The starting design was an antibody Fv modeled against a phosphoribosyltransferase domain-containing protein from Sphingobium.

Target sequence: MTGFGIGLGSNVTARPETPLMLAARLMLRAIRAAGYEEGATIVPVPSGTHTRPGSDFVGGRIARVIEIRDPNFASAPLLHFARSVPRTAAGRRRTETALRVNLRASAMIPSKRRVILLDDVMTTGAHLRAAAGFLAERGIRVDDAFVVARQAVNCPENMFNVPVLDL

Starting design: VH: EVQLQQSGAELVKPGASVKLSCKASGYTFIEDSMHWVKQRPGQGLEWIGLIFPADDDTYYNEKFKTRATLTVDKSSSTAYMQLSSLTSEDSAVYYCARMSLLNGSFVMDVWGTGTTVTVSS VL: QIVLTQSPALMAASPGEKVTITCSVSSSVNTAFLHWYQQKSETSPKPWIYGASKLASGVPIRFSGSGSGTSYSLTISSLEAEDAATYYCQQYGNGRSTFGGGTKLEIK

Predicted structure:
């Protein structure tokens, strides 16, 4: 028996937490443990196919759930790509710079709180560093990024770890 | 070698407009932002604004926002600054400067030689 | 509305002296985006110290930078004649940049 689990003051063992809610809960715990207990602006990194401002993507969903669970955090899904970015193109290599110049902002980047990056999957970290560079070009420093899963390039990793990356 | 070649001196009348150019070479033009800086004779540096050639995104010093327009021509790797409604206070040297990544930050690492604008009647 | 106030505006010092130039910032800024530029007469500015404390390429090790928050400094441990120039601090944040008024350093 599977389903969406919500704590309603009773034992809900027949309704396990959804992967999205679990990812958000674990990520919020990691964010707080990394020194962001007082809050932050969360800028989710767009997926390679996220080319329209305001369209749905996994990182944006996670950031929204975090914001709902803890109002000290603000979800700012303001980044998208100008052109769709192939995940792995045959005969081509993505570079951090190429990704950075392909990024666009749909709104002014908030500056009153510390800014953190959030992504659902990391392989080489190129998308995270491109987003950090895009923000740094605008004079906004990001010290930490948070991912749900680290996809192994050379070895397997536990998909339920939420690593904290020093940028 | 990265170079920024600026256009020649301008002599203009009050109330007119001027359009200054800055031709970039030795790097990939769309990868870095271009900044413009004013310096009056014997005075300090005053930031005017910047443009990101990749998407034409611009940021302006509030003081210049209504009179300055930054543009680029990607095909010629050239940045432009147009300044309108000129007064004697606009007589200055105008620099373009590339801001590029240096060890985790962005710095104006290459500057043009400057264009002198003289506003006189 | 960030204002950078440099002190002193003008100074003269002898070769071999230690020189310190200060930059006071009206509100706290990230050190990664606080920079210093050197400008000699009739030339374009050059990057000199970036990220508050890192030397740009070719800058002599007698130069150093320090500071955080609202207070930053550039120090020359032993002044040389070639160091005569105007030094500007700069901050960069939220796509906006501000320069200090400059410190003109002359050699006695």
């Amino acid at each position: 028996m599977t389903g969406f689990g919500i704590g309603l003051g009773s034992n809900v063992t027949a309704r396990p937490e959804t992967p999205l809610m679990l990812a958000a809960r674990l990520m919020l715990r990691a964010i707080r443990a990394a020194g962001y207990e007082e809050g932050a602006t969360i800028v989710p990194v767009p997926s390679g196919t996220h080319t329209r401002p305001g369209s749905d993507f996994v990182g944006g969903r996670i950031a929204r759930v975090i914001e709902i669970r803890d109002p000290n955090f603000a979800s700012a899904p303001l980044l998208h790509f100008a052109r769709s970015v192939p995940r792995t193109a045959a005969g081509r290599r993505r570079t951090e710079t190429a990704l950075r110049v392909n990024l666009r902002a749909s709104a002014m980047i908030p500056s009153k709180r510390r800014v953190i990056l959030l992504d659902d999957v990391m392989t080489t970290g190129a998308h995270l560093r491109a987003a950090a560079g895009f923000l740094a070009e605008r004079g906004i420093r990001v010290d930490d990024a948070f991912v749900v899963a680290r996809q192994a390039v050379n070895c397997p990793e536990n998909m339920f770890n939420v690593p904290v990356l020093d940028l | 070698e990265v170079q920024l070649q600026q256009s020649g001196a301008e002599l203009v009348k009050p109330g007119a407009s001027v359009k200054l150019s800055c031709k970039a070479s030795g790097y990939t033009f769309i990868e870095d932002s271009m900044h413009w800086v004013k310096q009056r004779p014997g005075q300090g540096l005053e930031w005017i604004g910047l443009i990101f050639p990749a998407d034409d995104d611009t940021y302006y010093n509030e003081k210049f926002k209504t009179r300055a327009t930054l543009t680029v021509d990607k095909s010629s790797s050239t940045a432009y600054m147009q300044l309108s409604s000129l007064t004697s206070e606009d007589s200055a040297v105008y620099y373009c400067a590339r801001m590029s990544l240096l060890n985790g930050s962005f710095v104006m690492d290459v500057w043009g030689t400057g264009t002198t604008v003289t506003v006189s009647s | 509305q960030i204002v950078l106030t440099q002190s002193p505006a003008l100074m003269a010092a002898s070769p071999g002296e230690k020189v310190t130039i200060t930059c006071s910032v009206s509100s706290s800024v990230n050190t990664a985006f606080l920079h210093w530029y050197q400008q000699k007469s009739e030339t374009s500015p050059k990057p000199w110290i970036y990220g508050a404390s890192k030397l740009a390429s070719g800058v002599p090790i007698r130069f150093s930078g320090s500071g955080s928050g609202t207070s930053y400094s550039l120090t020359i441990s032993s002044l040389e004649a070639e160091d005569a120039a105007t030094y500007y601090c700069q901050q960069y944040g939220n796509g906006r940049s501000t320069f200090g008024g400059g410190t003109k350093l002359e050699i006695k």

All structures and binding effects described here were computed, and none was checked by experiment. Antibody residues are marked HC (heavy chain) or LC (light chain), unmarked residues belong to the target, and numbering is sequential along each chain.

The heavy chain lay across two helical segments and a strand. In CDR-H1, HC Glu31 rested on Thr97 and made a backbone hydrogen bond to Arg100. In CDR-H2, HC Ala54 touched Val101 and hydrogen-bonded through its backbone to Arg104, while HC Asp55 and HC Asp57 formed salt bridges with Arg104 and Arg138, respectively. HC Phe52 lay against Glu137 and Arg138, and HC Phe106 of CDR-H3 against Ala136 and Glu137.

The light chain covered the end of that helix and the following loop. In CDR-L1, LC Asn30 and LC Ala32 met Arg141, and LC Phe33 spanned Ala136 and Gly139 through Arg141. In CDR-L3, LC Tyr92 lay along Glu137 through Gly139 and hydrogen-bonded to the Glu137 backbone. LC Asn94 bonded to Ser111, and both it and LC Gly95 made backbone-to-backbone hydrogen bonds with Arg138.

## Mutant 1: HC position 52

HC p.Phe52Glu gave far lower predicted affinity than the starting design, which remained the reference. The phenyl ring had packed against Glu137 and Arg138, and the mutant could not be placed reliably. Glutamate probably sacrificed that packing while bringing a like charge near Glu137.

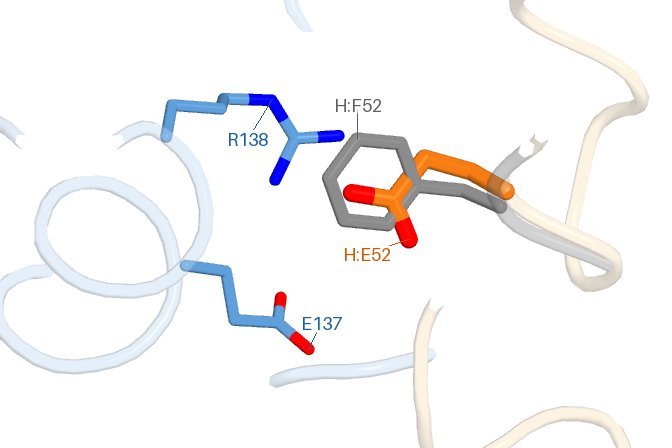
HC p.Phe52Glu overlaid on the reference pose, with the old side chain gray, the new one orange, and target residues Glu137 and Arg138 blue. Only one of the repeated predictions is pictured each time, with dashes for its possible hydrogen bonds; the text goes by what most predictions agree on, which may be fewer bonds.

## Mutant 2: HC position 106

Predicted affinity was also far lower with HC p.Phe106Leu, which was dropped. No dependable binding mode emerged. Leucine preserved hydrophobicity, so the contact with Ala136 and Glu137 may have required a broader, flatter side chain.

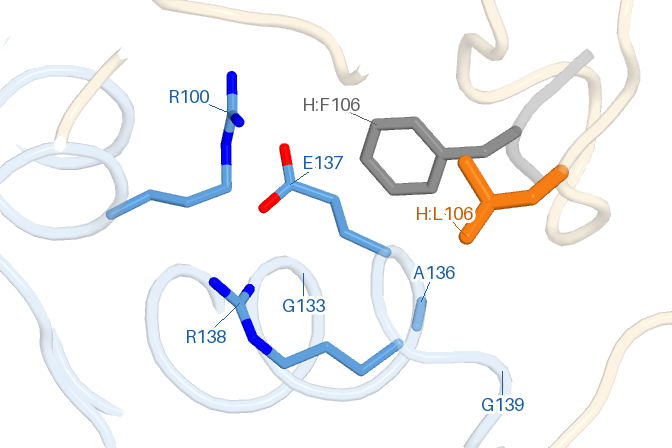
HC p.Phe106Leu near Arg100, Gly133 and Ala136 through Gly139.

## Mutant 3: HC position 31 and LC position 94

The pair HC p.Glu31Asp/LC p.Asn94Tyr lowered predicted affinity and was not kept. Its pose was uncertain. The shorter aspartate might have reached Thr97 less well, and the bulky tyrosine might have disrupted the Ser111 hydrogen bond, but their effects could not be separated.

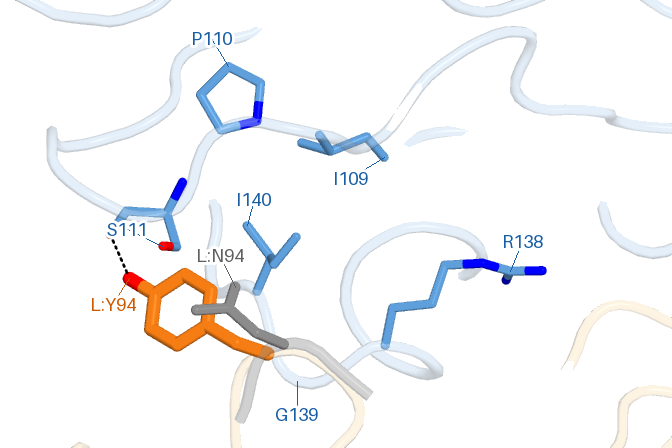
LC p.Asn94Tyr beside Ile109 through Ser111 and Arg138 through Ile140.

## Mutant 4: LC position 95

With LC p.Gly95Tyr, predicted affinity was higher, and this mutant became the reference. Glycine had offered only a backbone hydrogen bond to Arg138. Tyrosine retained it, packed against Met108, Arg138 and Ile140, and added a hydrogen bond to the Ile109 backbone. A large ring with a polar tip apparently suited this patch of nonpolar side chains and accessible backbone.

Nearby, the backbone bond of LC Asn94 moved from Arg138 to Gly139. HC Ile30 also gained contact with Val101, and HC Phe106 with Gly133.

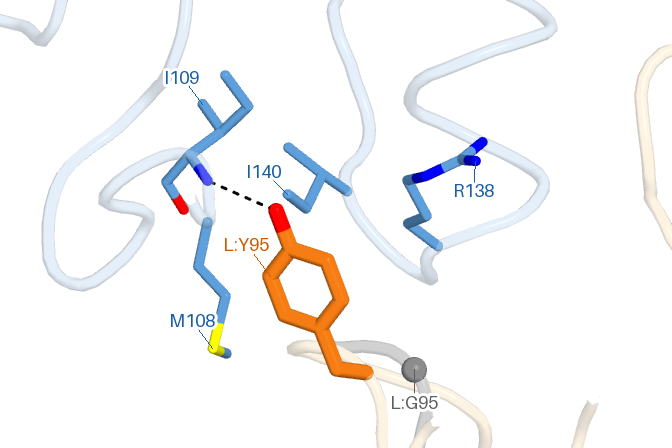
LC p.Gly95Tyr among Met108, Ile109, Arg138 and Ile140.

## Mutant 5: LC position 30

LC p.Asn30Asp led to much lower predicted affinity, so the reference stood. Asparagine had both touched and hydrogen-bonded to Arg141 in the reference. Aspartate kept the packing and formed a salt bridge, but the antibody shifted on the target. The local contacts looked favorable and did not explain the loss.

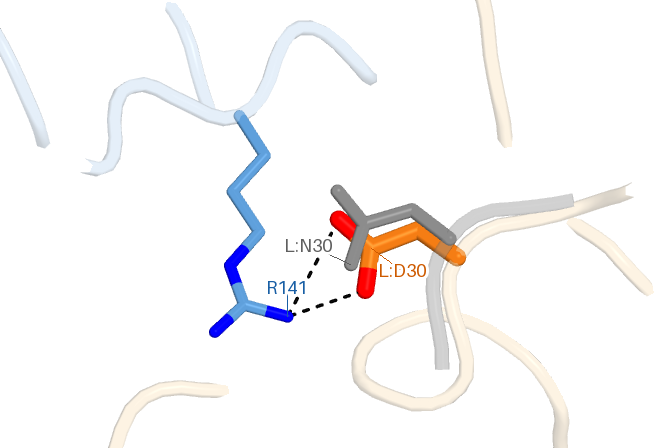
LC p.Asn30Asp next to Arg141.

## Mutant 6: LC position 92

For LC p.Tyr92Glu, predicted affinity was far lower, and the substitution was discarded. Tyrosine had covered Glu137 through Gly139 and bonded to the Glu137 backbone, whereas the mutant had no trustworthy pose. A carboxylate cannot donate a hydrogen bond to a backbone carbonyl, and Glu137 may also have repelled it.

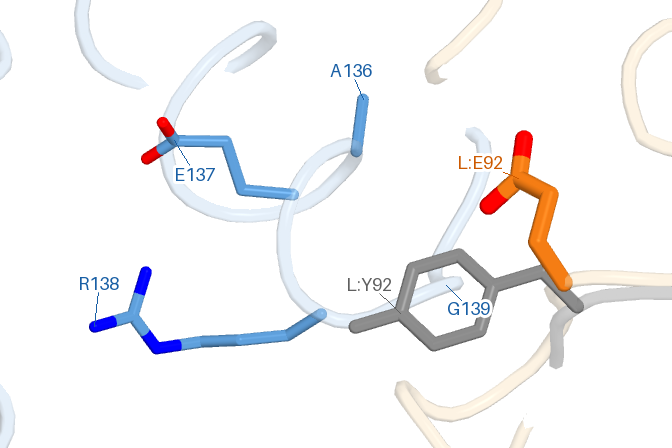
LC p.Tyr92Glu superimposed on the reference pose, beside Ala136 through Gly139.

## Mutant 7: LC positions 33 and 95

Combining LC p.Phe33Leu/LC p.Tyr95Leu left predicted affinity far lower, and neither was retained. One ring had covered Ala136 and Gly139 through Arg141, and the other the patch around Met108. Modeling gave no reliable replacement contacts. The leucines plausibly supplied too little surface, although either could have caused most of the loss.

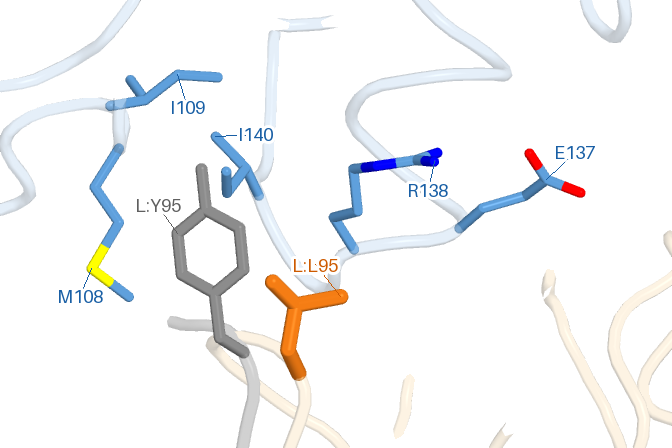
LC p.Tyr95Leu with Met108, Ile109, Glu137, Arg138 and Ile140.

## Mutant 8: LC position 95

LC p.Tyr95Met had much lower predicted affinity, so tyrosine stayed. The complex could not be modeled with confidence. Although methionine is hydrophobic like Met108 and Ile140, it lacks both the rigid ring and a hydroxyl for the Ile109 backbone, suggesting that nonpolar character alone was insufficient.

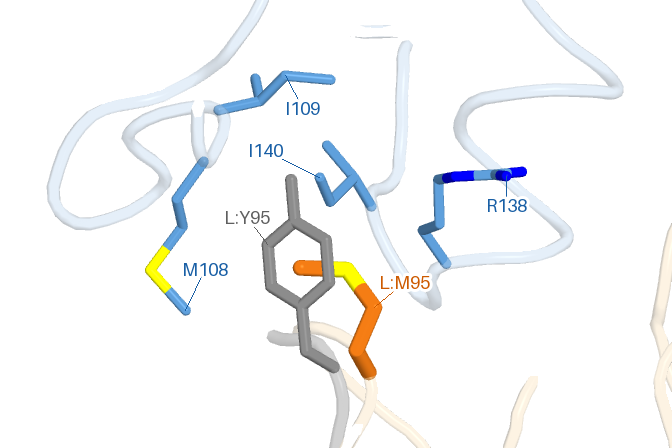
LC p.Tyr95Met facing Met108, Ile109, Arg138 and Ile140.

## Mutant 9: HC position 52 and LC position 92

Predicted affinity came out far lower for HC p.Phe52Gln/LC p.Tyr92Asp, leaving the reference unchanged. Both original rings had contacted Glu137 and Arg138, and no convincing pose survived their replacement. The result echoed the single glutamate mutants, consistent with both sites favoring rings over acyclic polar side chains.

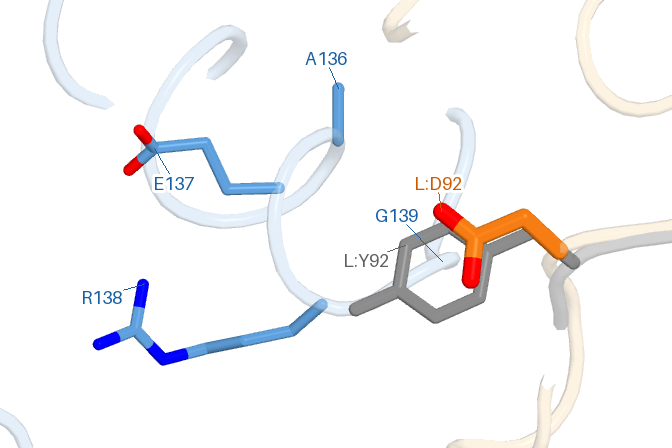
LC p.Tyr92Asp laid over the reference pose, near Ala136 through Gly139.

## Mutant 10: HC position 57 and LC position 31

HC p.Asp57Gln/LC p.Thr31Glu left predicted affinity essentially unchanged and was not carried forward. In the reference, HC Asp57 only grazed Arg138, and glutamine found no consistent partner. LC Thr31 and its replacement both made marginal contact with Arg141. These positions seemed peripheral, despite the nearby arginines.

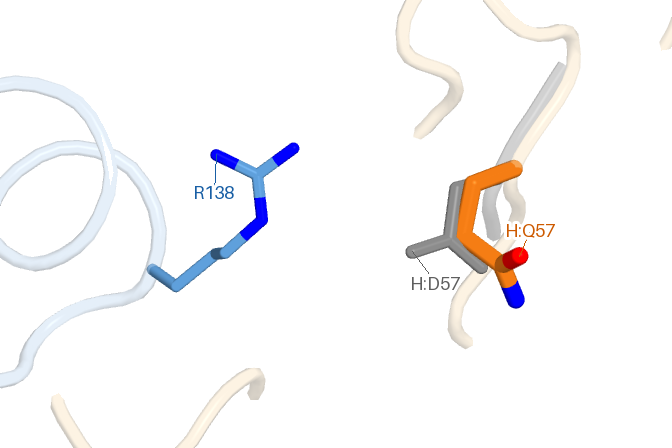
HC p.Asp57Gln shown with Arg138.

## Mutant 11: LC position 92

LC p.Tyr92His yielded higher predicted affinity and became the reference. Histidine preserved the hydrogen bond to the Glu137 backbone but gave up tyrosine's packing on Glu137 through Gly139. Unlike the acids tried here, it remained an aromatic hydrogen-bond donor. That could explain why it was tolerated, but the contacts did not show why it surpassed tyrosine.

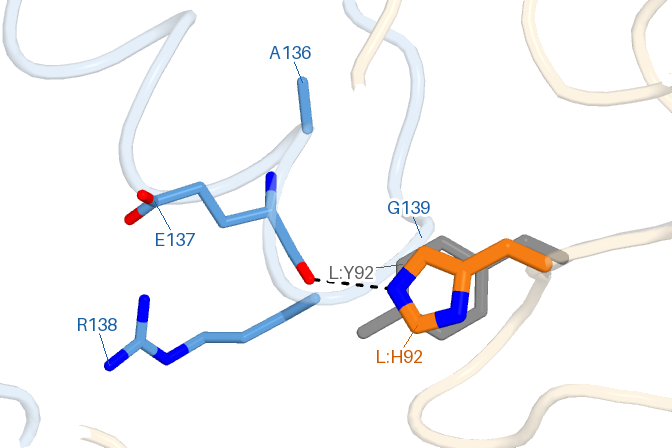
LC p.Tyr92His alongside Ala136 through Gly139.

## Mutant 12: HC position 106 and LC position 94

Predicted affinity was higher with HC p.Phe106Tyr/LC p.Asn94Asp, and both substitutions entered the reference. HC Phe106 had by then contacted Arg100, Gly133, Ala136 and Glu137, and tyrosine kept the last two. LC Asp94 maintained the hydrogen bond to Ser111 and the backbone bond to Gly139.

Elsewhere, LC Phe33 lost contact with Ala136, and LC His92 lost its bond to Glu137. The contacts therefore did not account for the gain. Added negative charge may have suited this arginine-rich surface, but neither substitution was tested alone.

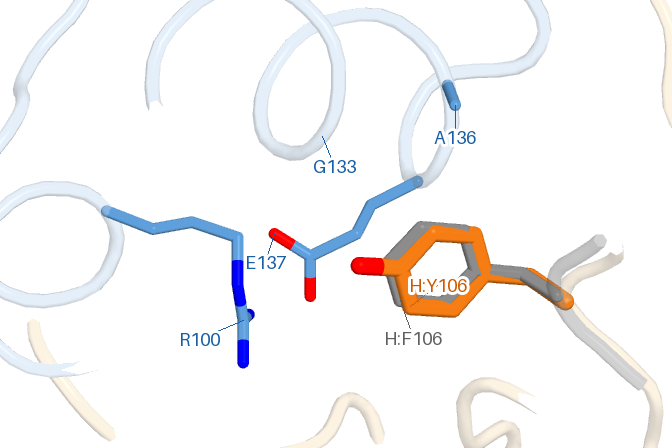
HC p.Phe106Tyr with Arg100, Gly133, Ala136 and Glu137.

## Mutant 13: HC position 106

HC p.Tyr106His resulted in far lower predicted affinity and was set aside. Tyrosine had rested against Ala136 and Glu137, while the mutant's placement was unresolved. Together with the leucine result, this suggested a preference for a six-membered aromatic ring, with histidine perhaps too small or too polar.

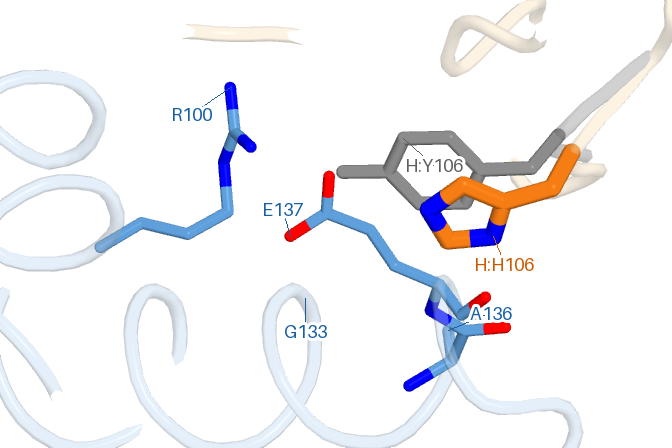
HC p.Tyr106His overlaid on the reference pose, near Arg100, Gly133, Ala136 and Glu137.

## Mutant 14: HC position 52 and LC position 94

With HC p.Phe52Gly/LC p.Asp94Ser, predicted affinity was much lower, and the reference held. Serine preserved the bonds to Ser111 and Gly139, but glycine lost the packing against Glu137 and Arg138. HC Ile30 and HC Glu31 also left Val101, and HC Ala54 lost its bond to Arg104.

New contacts joined HC Asp57 to Arg104, LC Asn30 to Arg141 and LC Tyr95 to Ile109, evidently without compensating. The missing phenyl ring was the likelier cause, though this pair did not isolate it.

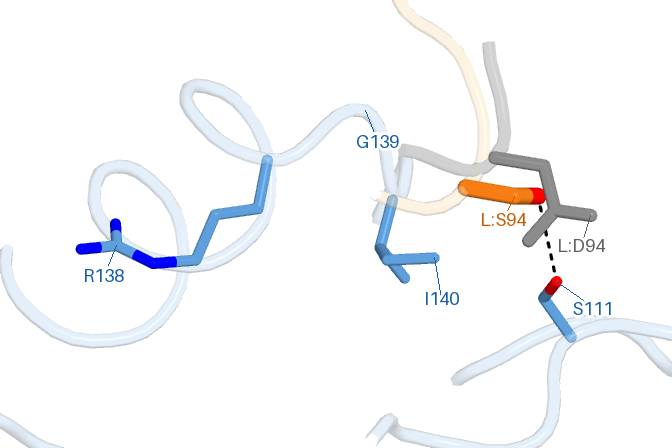
LC p.Asp94Ser beside Ser111 and Arg138 through Ile140.

## Mutant 15: HC position 54 and LC position 94

HC p.Ala54Asp/LC p.Asp94Asn produced far lower predicted affinity and was not adopted. HC Ala54 had bonded through its backbone to Arg104, and LC Asp94 to Ser111 and Gly139, but the mutant gave no reliable pose. Earlier references had tolerated LC Asn94, so HC Asp54 may have fitted poorly despite the neighboring arginine. The reversion could also have contributed.

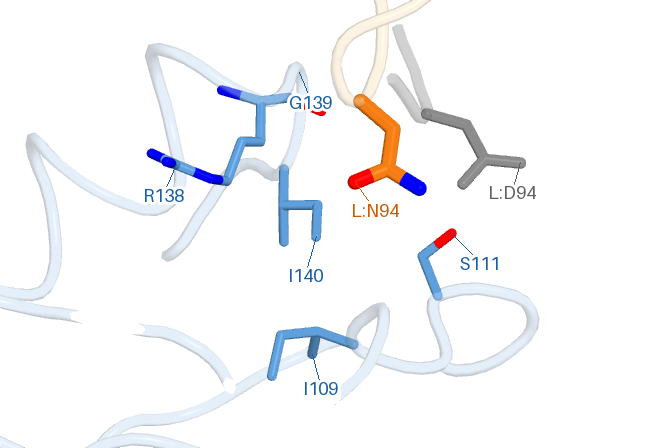
LC p.Asp94Asn superimposed on the reference pose, with Ile109, Ser111 and Arg138 through Ile140.

## The final design and the target's preferences

Mutant 12 was the best overall, carrying HC p.Phe106Tyr/LC p.Tyr92His/LC p.Asn94Asp/LC p.Gly95Tyr. Its predicted affinity was far higher than that of the starting design, and its interface was modeled with confidence.

Final design: VH: EVQLQQSGAELVKPGASVKLSCKASGYTFIEDSMHWVKQRPGQGLEWIGLIFPADDDTYYNEKFKTRATLTVDKSSSTAYMQLSSLTSEDSAVYYCARMSLLNGSYVMDVWGTGTTVTVSS VL: QIVLTQSPALMAASPGEKVTITCSVSSSVNTAFLHWYQQKSETSPKPWIYGASKLASGVPIRFSGSGSGTSYSLTISSLEAEDAATYYCQQHGDYRSTFGGGTKLEIK

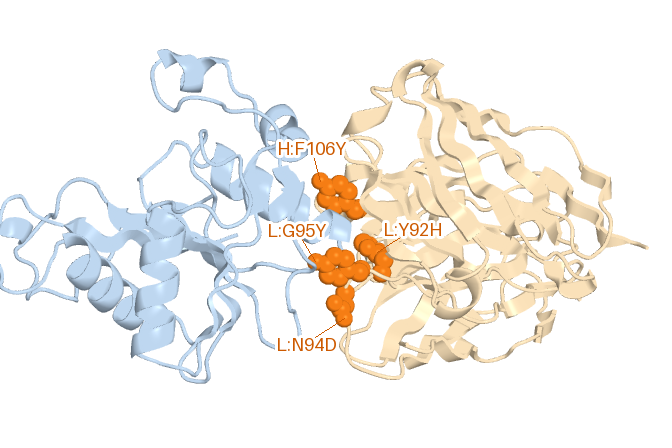
The final complex, with the target pale blue, the antibody pale orange and the side chains that differ from the start as orange spheres.

The predictions favored aromatic side chains around Ala136 through Arg141: phenylalanine at HC 52, tyrosine or phenylalanine at HC 106, and tyrosine at LC 95, which also reached Met108 and the Ile109 backbone. LC Phe33 covered Gly139 through Arg141, although it was never varied alone. Histidine was preferred at LC 92. Small polar side chains at LC 94 maintained the Ser111 bond, with aspartate favored in combination with HC Tyr106. HC Ile30, HC Glu31, HC Ala54 and HC Asp55 covered the adjoining surface from Thr97 to Arg104.

The models disfavored replacing the interface rings with aliphatic or acidic side chains, as well as histidine at HC 106. They also argued against adding an acid simply because an arginine lay nearby: the mutants that did so at LC 30, LC 31 and HC 54 had unchanged or far lower predicted affinity.